Designing a minibinder against a DUF3575 domain-containing protein

The target is a DUF3575 domain-containing protein from a Crocinitomicaceae bacterium, and the sequence used here may be one domain of it.

Target sequence: MKQLFSVVLFFCILHFTAQDSLRIHNDFYKTQENAMKILGGWSAINIASSPFLKTTSTESWSHFHQMNFNWNLVNISIAGFGYMGLKKRKEKYWSLNSLEMDRNKLKKSLAVNMGLDAAYMVFGAVLKNRSLGNPLDLERNIGFGNSIILQGGFLFVFDGVFLLKNRH

The binding site is a mostly helical surface, with aromatic and aliphatic side chains in the middle and charged ones toward the edges. The binder is a 75-residue miniprotein that lays its third helix along this surface, with further contacts from its second helix and its loops.

Starting design: QSLAEAIADADSPDAPAKIARAFLDLMQETLEESAQKLIDDIIDDDDDDGDSKMLEYLQLAANIQHVKMLKEAVQ

Predicted starting complex, target first:
Amino acid sequence: MKQLFSVVLFFCILHFTAQDSLRIHNDFYKTQENAMKILGGWSAINIASSPFLKTTSTESWSHFHQMNFNWNLVNISIAGFGYMGLKKRKEKYWSLNSLEMDRNKLKKSLAVNMGLDAAYMVFGAVLKNRSLGNPLDLERNIGFGNSIILQGGFLFVFDGVFLLKNRH
Amino acid sequence: QSLAEAIADADSPDAPAKIARAFLDLMQETLEESAQKLIDDIIDDDDDDGDSKMLEYLQLAANIQHVKMLKEAVQ
């Protein structure tokens, strides 16, 4: 009777451990897939709207929309290729230790990206105020500066949200 | 001009622009060195972590392009 109880308890522990492992695996990849969908949606809106808004705008606003378009060509590439790469990794088996190592890499990458995003906003602000760039290109510098602030601000919030979702 | 040299020349009237360009050059160089190291690791590495390293490389390449766009904008 003691041996049967021990065997039953052992299989119950294995069952609950396997369910927790699968949940951690699925939650980790679902969070990153959702991140790529959000980035892709933001990028698609910018890319689809900016050519029209550029041609119907003048002065700094035309340049603002041009930079929104250019900046998001890079973002849509991350969203597309990142999503495909995540689907490939999601279908593999990963130990809990390996998932924790990947989570730590992601947290570091998001923290580094937030530093870069803050730097983008700082340089956009300085460009806008003509401390940088060609002073003869006033409207371009204002438009580009405002775009880089918007795009850096979005990425800073985006990276920060996903860093917080991956604290644990 | 390196960032250290730009800071050492901080008394000039164009020092903010020189410091900013030197910092952007340093950012680009640091990101490109990280990207090159990662590609070298992918080539030399036969474990299952190759696709994770490719995802990291994608992010570095994107950051490099954004820094390049910013450098062109501030010239």
């Amino acid at each position: 009777m003691k041996q049967l109880f021990s065997v039953v308890l052992f299989f119950c522990i294995l069952h609950f451990t396997a369910q927790d492992s699968l949940r951690i695996h699925n939650d980790f990849y679902k969070t990153q897939e959702n991140a790529m969908k959000i980035l892709g949606g933001w990028s698609a809106i910018n890319i689809a709207s900016s050519p029209f808004l550029k041609t119907t705008s003048t002065e700094s606003w035309s340049h603002f929309h041009q930079m929104n378009f250019n900046w998001n060509l890079v973002n849509i590439s991350i969203a597309g290729f990142g999503y495909m790469g995540l689907k490939k990794r999601k279908e593999k088996y990963w130990s809990l230790n390996s998932l924790e190592m990947d989570r730590n890499k992601l947290k570091k990458s998001l923290a580094v990206n937030m530093g870069l995003d803050a730097a983008y906003m700082v340089f956009g602000a300085v460009l806008k105020n003509r401390s940088l760039g060609n002073p003869l290109d006033l409207e371009r510098n204002i438009g580009f500066g405002n775009s880089i602030i918007l795009q850096g601000g979005f990425l800073f919030v985006f990276d920060g949200v996903f860093l917080l979702k991956n604290r644990h | 001009q390196s960032l250290a040299e730009a800071i050492a020349d901080a008394d000039s009237p164009d020092a903010p622009a020189k410091i900013a360009r030197a910092f952007l050059d340093l950012m680009q160089e640091t990101l490109e060195e990280s990207a090159q190291k990662l590609i070298d690791d992918i080539i030399d590495d036969d474990d299952d972590d190759g696709d994770s390293k490719m995802l990291e490389y994608l992010q570095l390449a994107a950051n490099i392009q954004h820094v390049k766009m910013l450098k062109e904008a501030v010239q």

All structures and binding changes here come from computation, and none has been measured in the lab. Each candidate adds one mutation to the working design, meaning the best design so far, and is compared with it.

1. Q: Binder D51, in the third helix, rests against target R89 and forms salt bridges with R89 and K92. What does D51E do?

A: Computed binding goes down. E51 keeps the salt bridge to K92 but loses R89, and farther away binder L70 trades target F123 for W71. The charge is unchanged, so the longer side chain probably fits this basic patch less well.

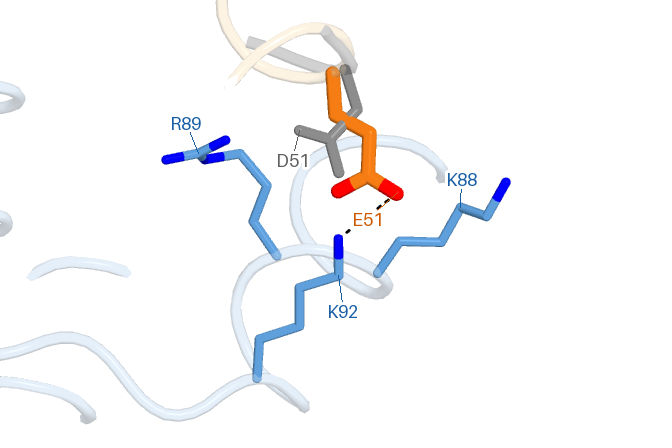
D51E is shown near target K88, R89 and K92, with the old side chain gray, the new one orange and target residues blue, as in all the close-ups. Only one of the repeated predictions is pictured each time, with dashes for its possible hydrogen bonds; the text goes by what most predictions agree on, which may be fewer bonds.

2. Q: What if the same aspartate, the partner of target R89 and K92, becomes a large aromatic residue through D51W?

A: This is expected to hurt a great deal. W51 lies against target G85 and hydrogen bonds to its backbone, but both salt bridges are gone. A neutral ring appears to be a poor substitute for a carboxylate here.

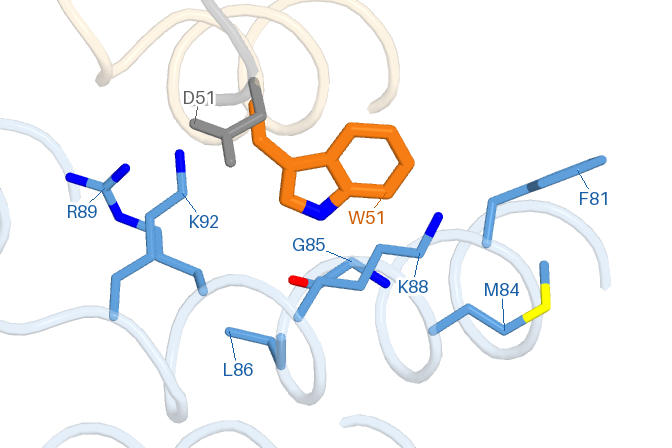
D51W is shown with nearby target residues including G85, R89 and K92.

3. Q: Binder N63 hydrogen bonds to target N113 and touches L116. How does N63V fare?

A: Computed binding drops sharply. V63 still meets L116 but cannot make the hydrogen bond. New contacts form elsewhere, while binder A20 and F23 lose target F123 and binder D49 loses its salt bridge to K105. The amide may help hold the whole binder in register.

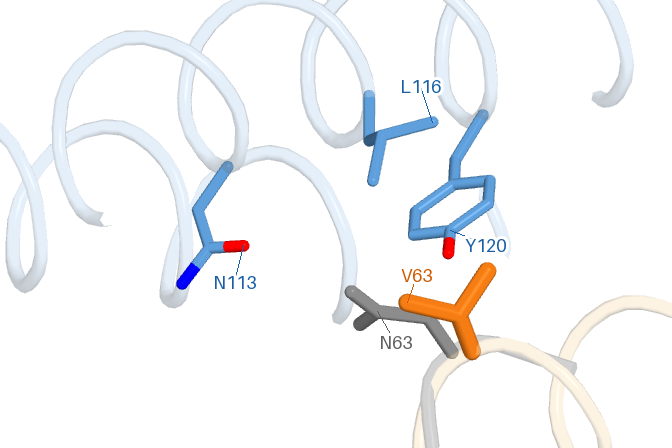
N63V is shown beside target N113, L116 and Y120.

4. Q: Binder E72, late in the third helix, has no lasting contact with the target. What follows from E72D?

A: Computed binding stays about level, and the working design is retained. D72 only grazes target R140, so shortening this acid seems to alter little that matters.

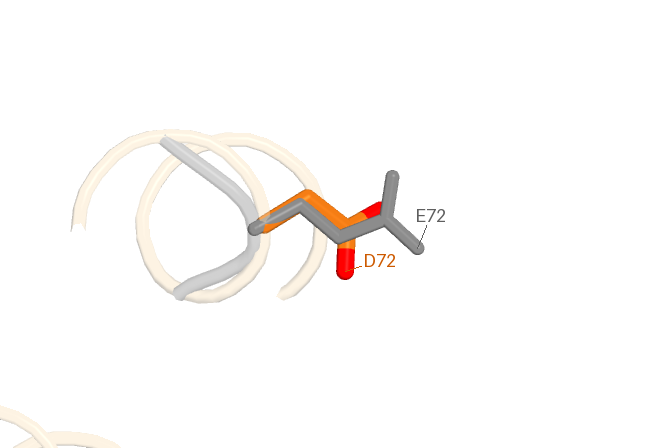
E72D is shown with no target residue close enough to be drawn.

5. Q: Binder H66 sits against target W71, V74 and Y120 and hydrogen bonds to W71, including its backbone. What is the effect of H66W?

A: The mutation is expected to hurt. W66 keeps those neighbours and also reaches target I78 and L155, while binder N63 gains a hydrogen bond to Y120. The hydrogen bonds to W71 disappear, however, and the wider contact apparently fails to make up for them.

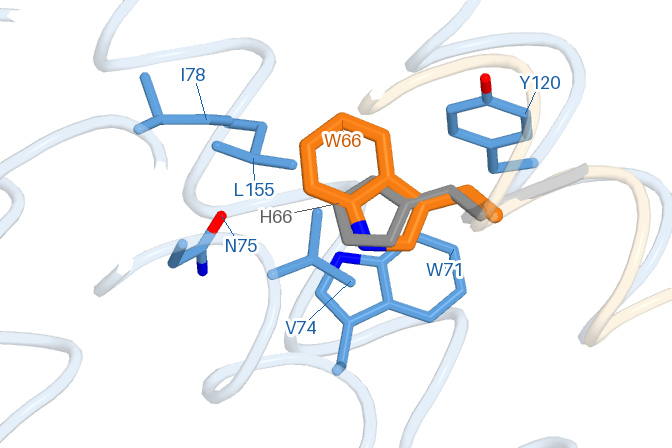
H66W is shown among target W71, V74, N75, I78, Y120 and L155.

6. Q: H66A reduces the same histidine, nestled among target W71, V74 and Y120, to a methyl group. What happens?

A: Computed binding falls steeply, and the binder can no longer be placed reliably. There are no trustworthy new contacts to read, but alanine presumably gives up both the ring's packing and its hydrogen bonding.

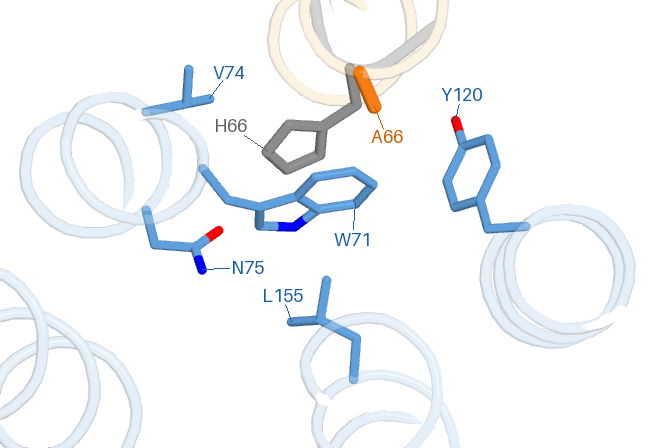
H66A is shown with target W71, V74, N75, Y120 and L155.

7. Q: Binder A62 lies against target I78. How does A62V, which adds a branch, compare?

A: It is expected to hurt badly. V62 touches target V74 as well as I78, and binder Q59 also comes to meet I78. These added contacts do not explain the loss, though the helices may sit too close here to accept a branch comfortably.

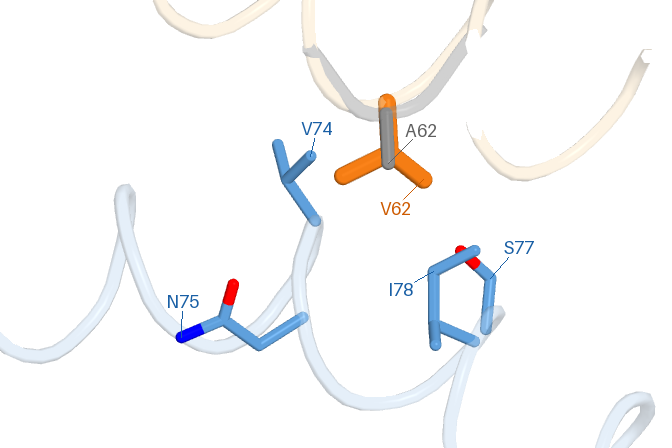
A62V is shown next to target V74, N75, S77 and I78.

8. Q: H66M puts a flexible, nonpolar chain where histidine contacts target W71, V74 and Y120. What is the result?

A: Computed binding goes far down, and the modelled arrangement is unreliable. Tryptophan costs less than either alanine or methionine, which suggests that a flat ring matters here and that histidine's hydrogen bonding adds something further.

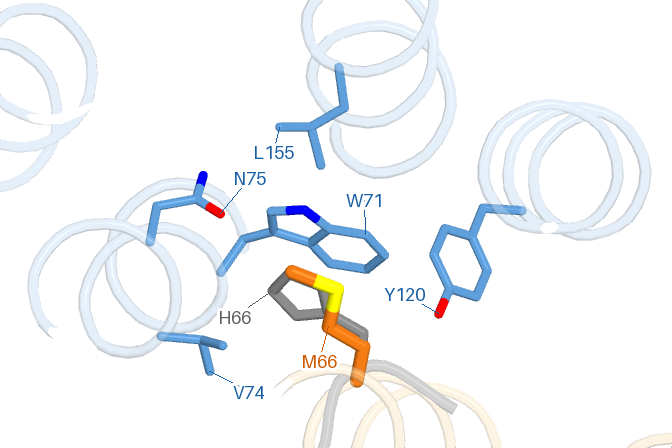
H66M is shown near target W71, V74, N75, Y120 and L155.

9. Q: What does A62L do in place of the alanine facing target I78?

A: A large loss of binding is predicted, with no dependable placement of the binder. Leucine branches farther from the backbone than valine does, so size looks like the shared problem.

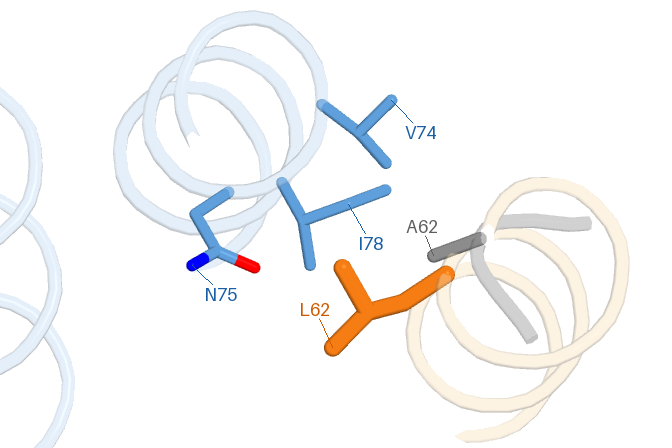
A62L is shown with target V74, N75 and I78.

10. Q: A62I offers target I78 a different hydrophobic shape in place of that alanine. How does it do?

A: Computed binding again plunges, and the position of the binder is uncertain. Valine, leucine and isoleucine all cost heavily, consistent with a tight gap that suits a small residue.

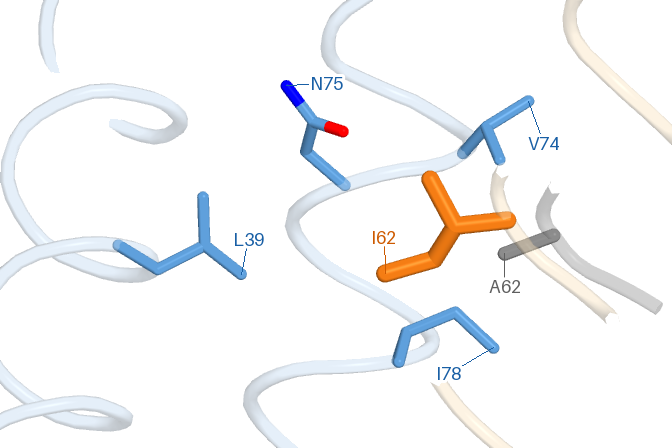
A62I is shown alongside target L39, V74, N75 and I78.

11. Q: Binder L70 fits against target Y120, F123 and I148. What comes of L70F?

A: This is expected to hurt substantially. F70 keeps F123 and I148 and reaches G124, but loses Y120. Binder M27 and A73 gain contacts, while L24 loses target F123 and H66 loses a hydrogen bond to W71. The bulky ring probably shifts the surrounding packing.

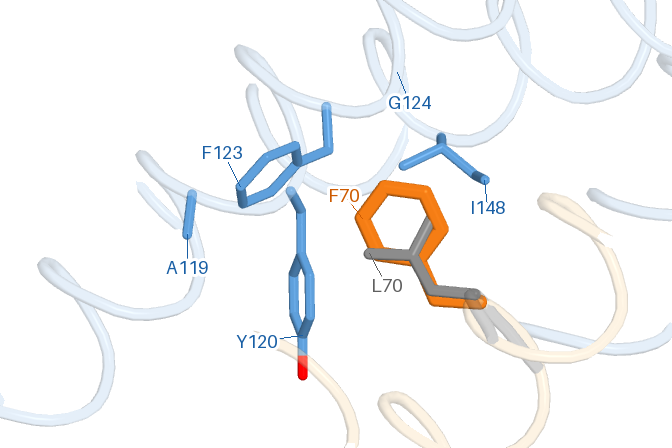
L70F is shown among target A119, Y120, F123, G124 and I148.

12. Q: Binder Q65 leans on target V74. What changes with Q65I?

A: Computed binding is essentially unchanged, so the mutation is not carried forward. I65 touches V74 just as glutamine does, suggesting that this contact accepts either a polar or a nonpolar residue.

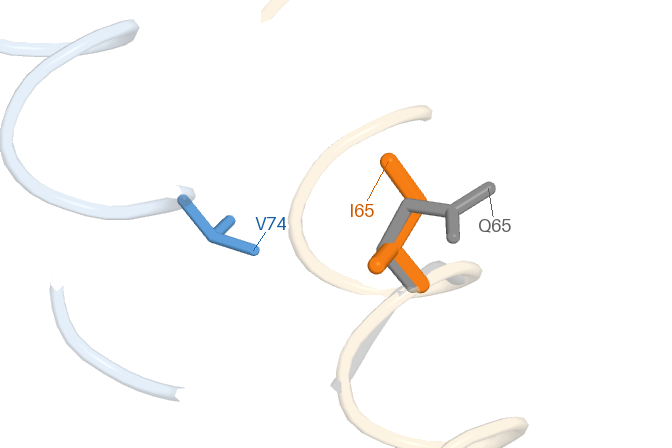
Q65I is shown beside target V74.

13. Q: Binder Q59 rests against target N113. Which way does Q59L move the prediction?

A: Computed binding goes down. L59 only brushes target I78, S109 and N113, although hydrogen bonds appear from binder S52 to target D102 and from binder N63 to target Y120. Leucine seems to find little to grip in this partly polar spot.

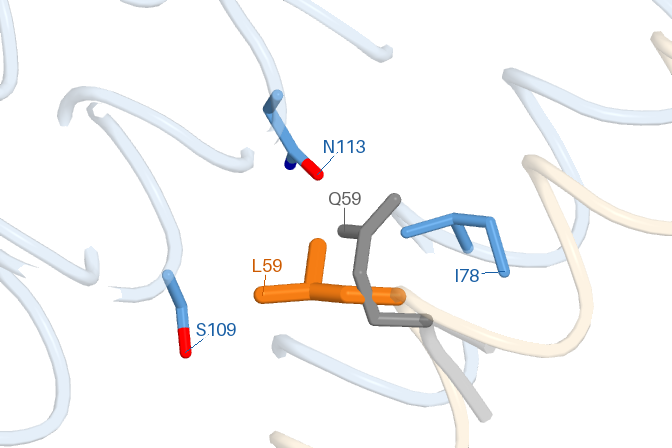
Q59L is shown near target I78, S109 and N113.

14. Q: Binder M27, in the second helix, lightly contacts target L116, A119, Y120 and F123. What about M27F?

A: It is expected to hurt severely. F27 settles against L116, but binder A20 loses target F123 and binder D51 no longer rests on R89. A rigid ring may disturb the binder's seating where flexible methionine adapts.

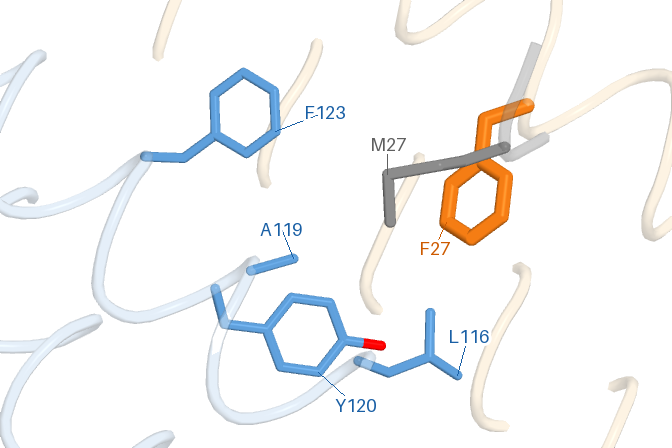
M27F is shown with target L116, A119, Y120 and F123.

15. Q: Binder A61, in the third helix, makes no persistent target contact. What does A61L bring?

A: Computed binding declines. L61 makes no persistent contact either, so the interface does not explain the result. An effect on the binder's own packing is possible.

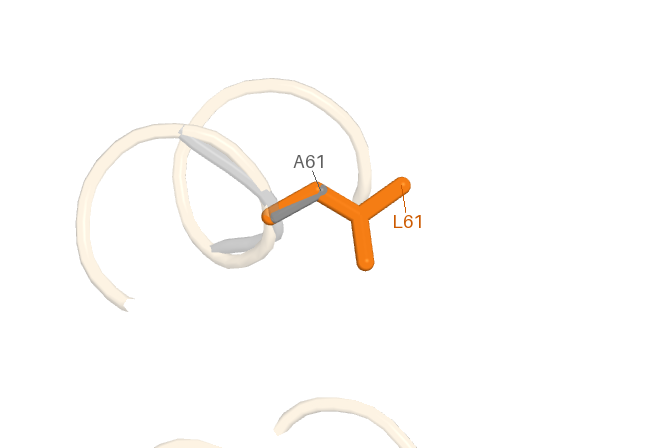
A61L is shown without target residues, as none is close enough to be drawn.

16. Q: Binder L55 lies over target G85. How does L55Q fare?

A: Computed binding goes up, and this candidate becomes the working design. Q55 hydrogen bonds to the backbone of target G82, while binder L58 loosens its contact with F81. Glycines leave the target's backbone accessible, which probably makes an amide a better partner than leucine.

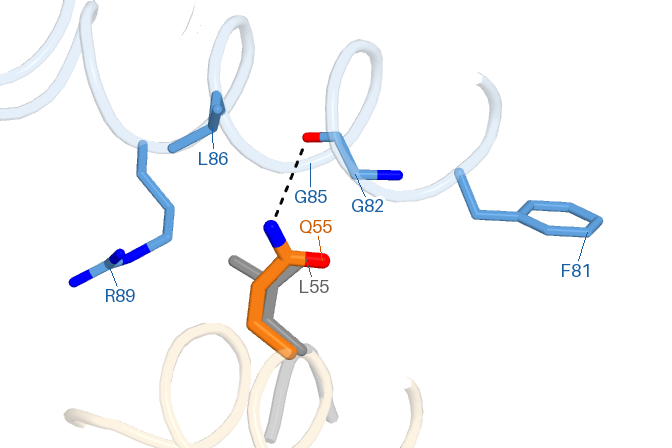
L55Q is shown near target F81, G82, G85, L86 and R89.

17. Q: In the working design, now carrying L55Q, binder L58 only skims target I78 and F81. What does L58I do?

A: Computed binding holds about steady, and L58 stays. I58 makes firmer contact with F81, but that brings no clear predicted benefit. Either side chain seems adequate here.

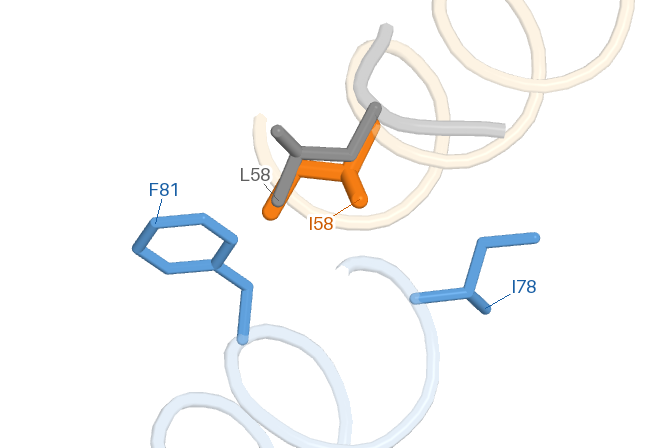
L58I is shown beside target I78 and F81.

18. Q: Binder L70 still contacts target Y120, F123 and I148. What happens when L70I is added to the working design?

A: The mutation is expected to help, and it is kept. I70 retains those partners and adds target W71. Elsewhere, binder D14 gains a salt bridge to target R130 and a contact with L132, and binder A17 meets R130. Isoleucine branches closer to the backbone than leucine without phenylalanine's bulk, which may fit the pocket better and let the nearby regions settle.

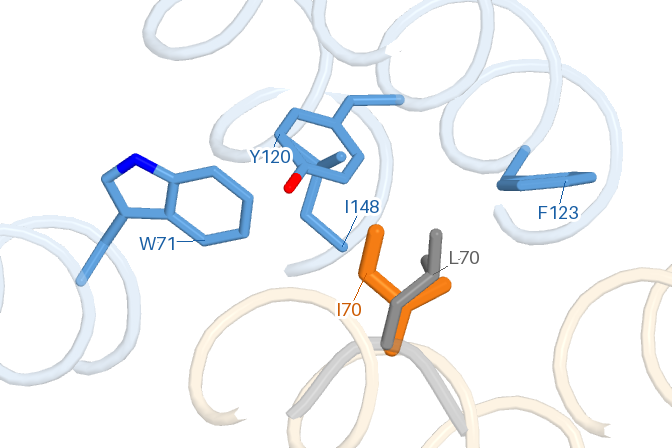
L70I is shown among target W71, Y120, F123 and I148.

The best design overall carries L55Q and L70I. Its computed binding is far better than that of the starting design, and its interface is predicted with confidence.

Final design: QSLAEAIADADSPDAPAKIARAFLDLMQETLEESAQKLIDDIIDDDDDDGDSKMQEYLQLAANIQHVKMIKEAVQ

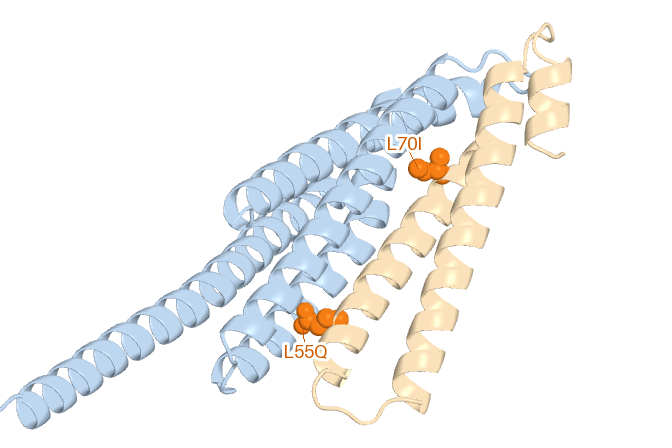
The final complex is shown with the target in pale blue, the binder in pale orange and the side chains that differ from the start as orange spheres.

For this target, the predictions favor a closely fitted third helix that matches both shape and polarity. At its centre, binder position 62 needs to stay small against target I78. Position 66 does best as histidine, combining a ring with a hydrogen bond to the W71 backbone. Position 70 prefers isoleucine in the pocket formed by target W71, Y120, F123 and I148. From the second helix, binder A20, F23, L24 and M27 cover target F123.

Polar partners are favored along the rest of the third helix: binder N63 and Q59 at target N113, Q55 at the G82 backbone, and D51 beside R89 and K92. In the final model, binder D49 and D14 also form salt bridges with target K105 and R130, though neither position is tested by mutation. Binder positions 58, 65 and 72 tolerate the substitutions tried.

The predictions argue against larger hydrophobic residues at binder positions 61 and 62, phenylalanine at 27 or 70, a longer or neutral residue at 51, and nonpolar replacements at 59, 63 or 66. Extra contacts alone are a poor guide, since several candidates gain them while computed binding goes down.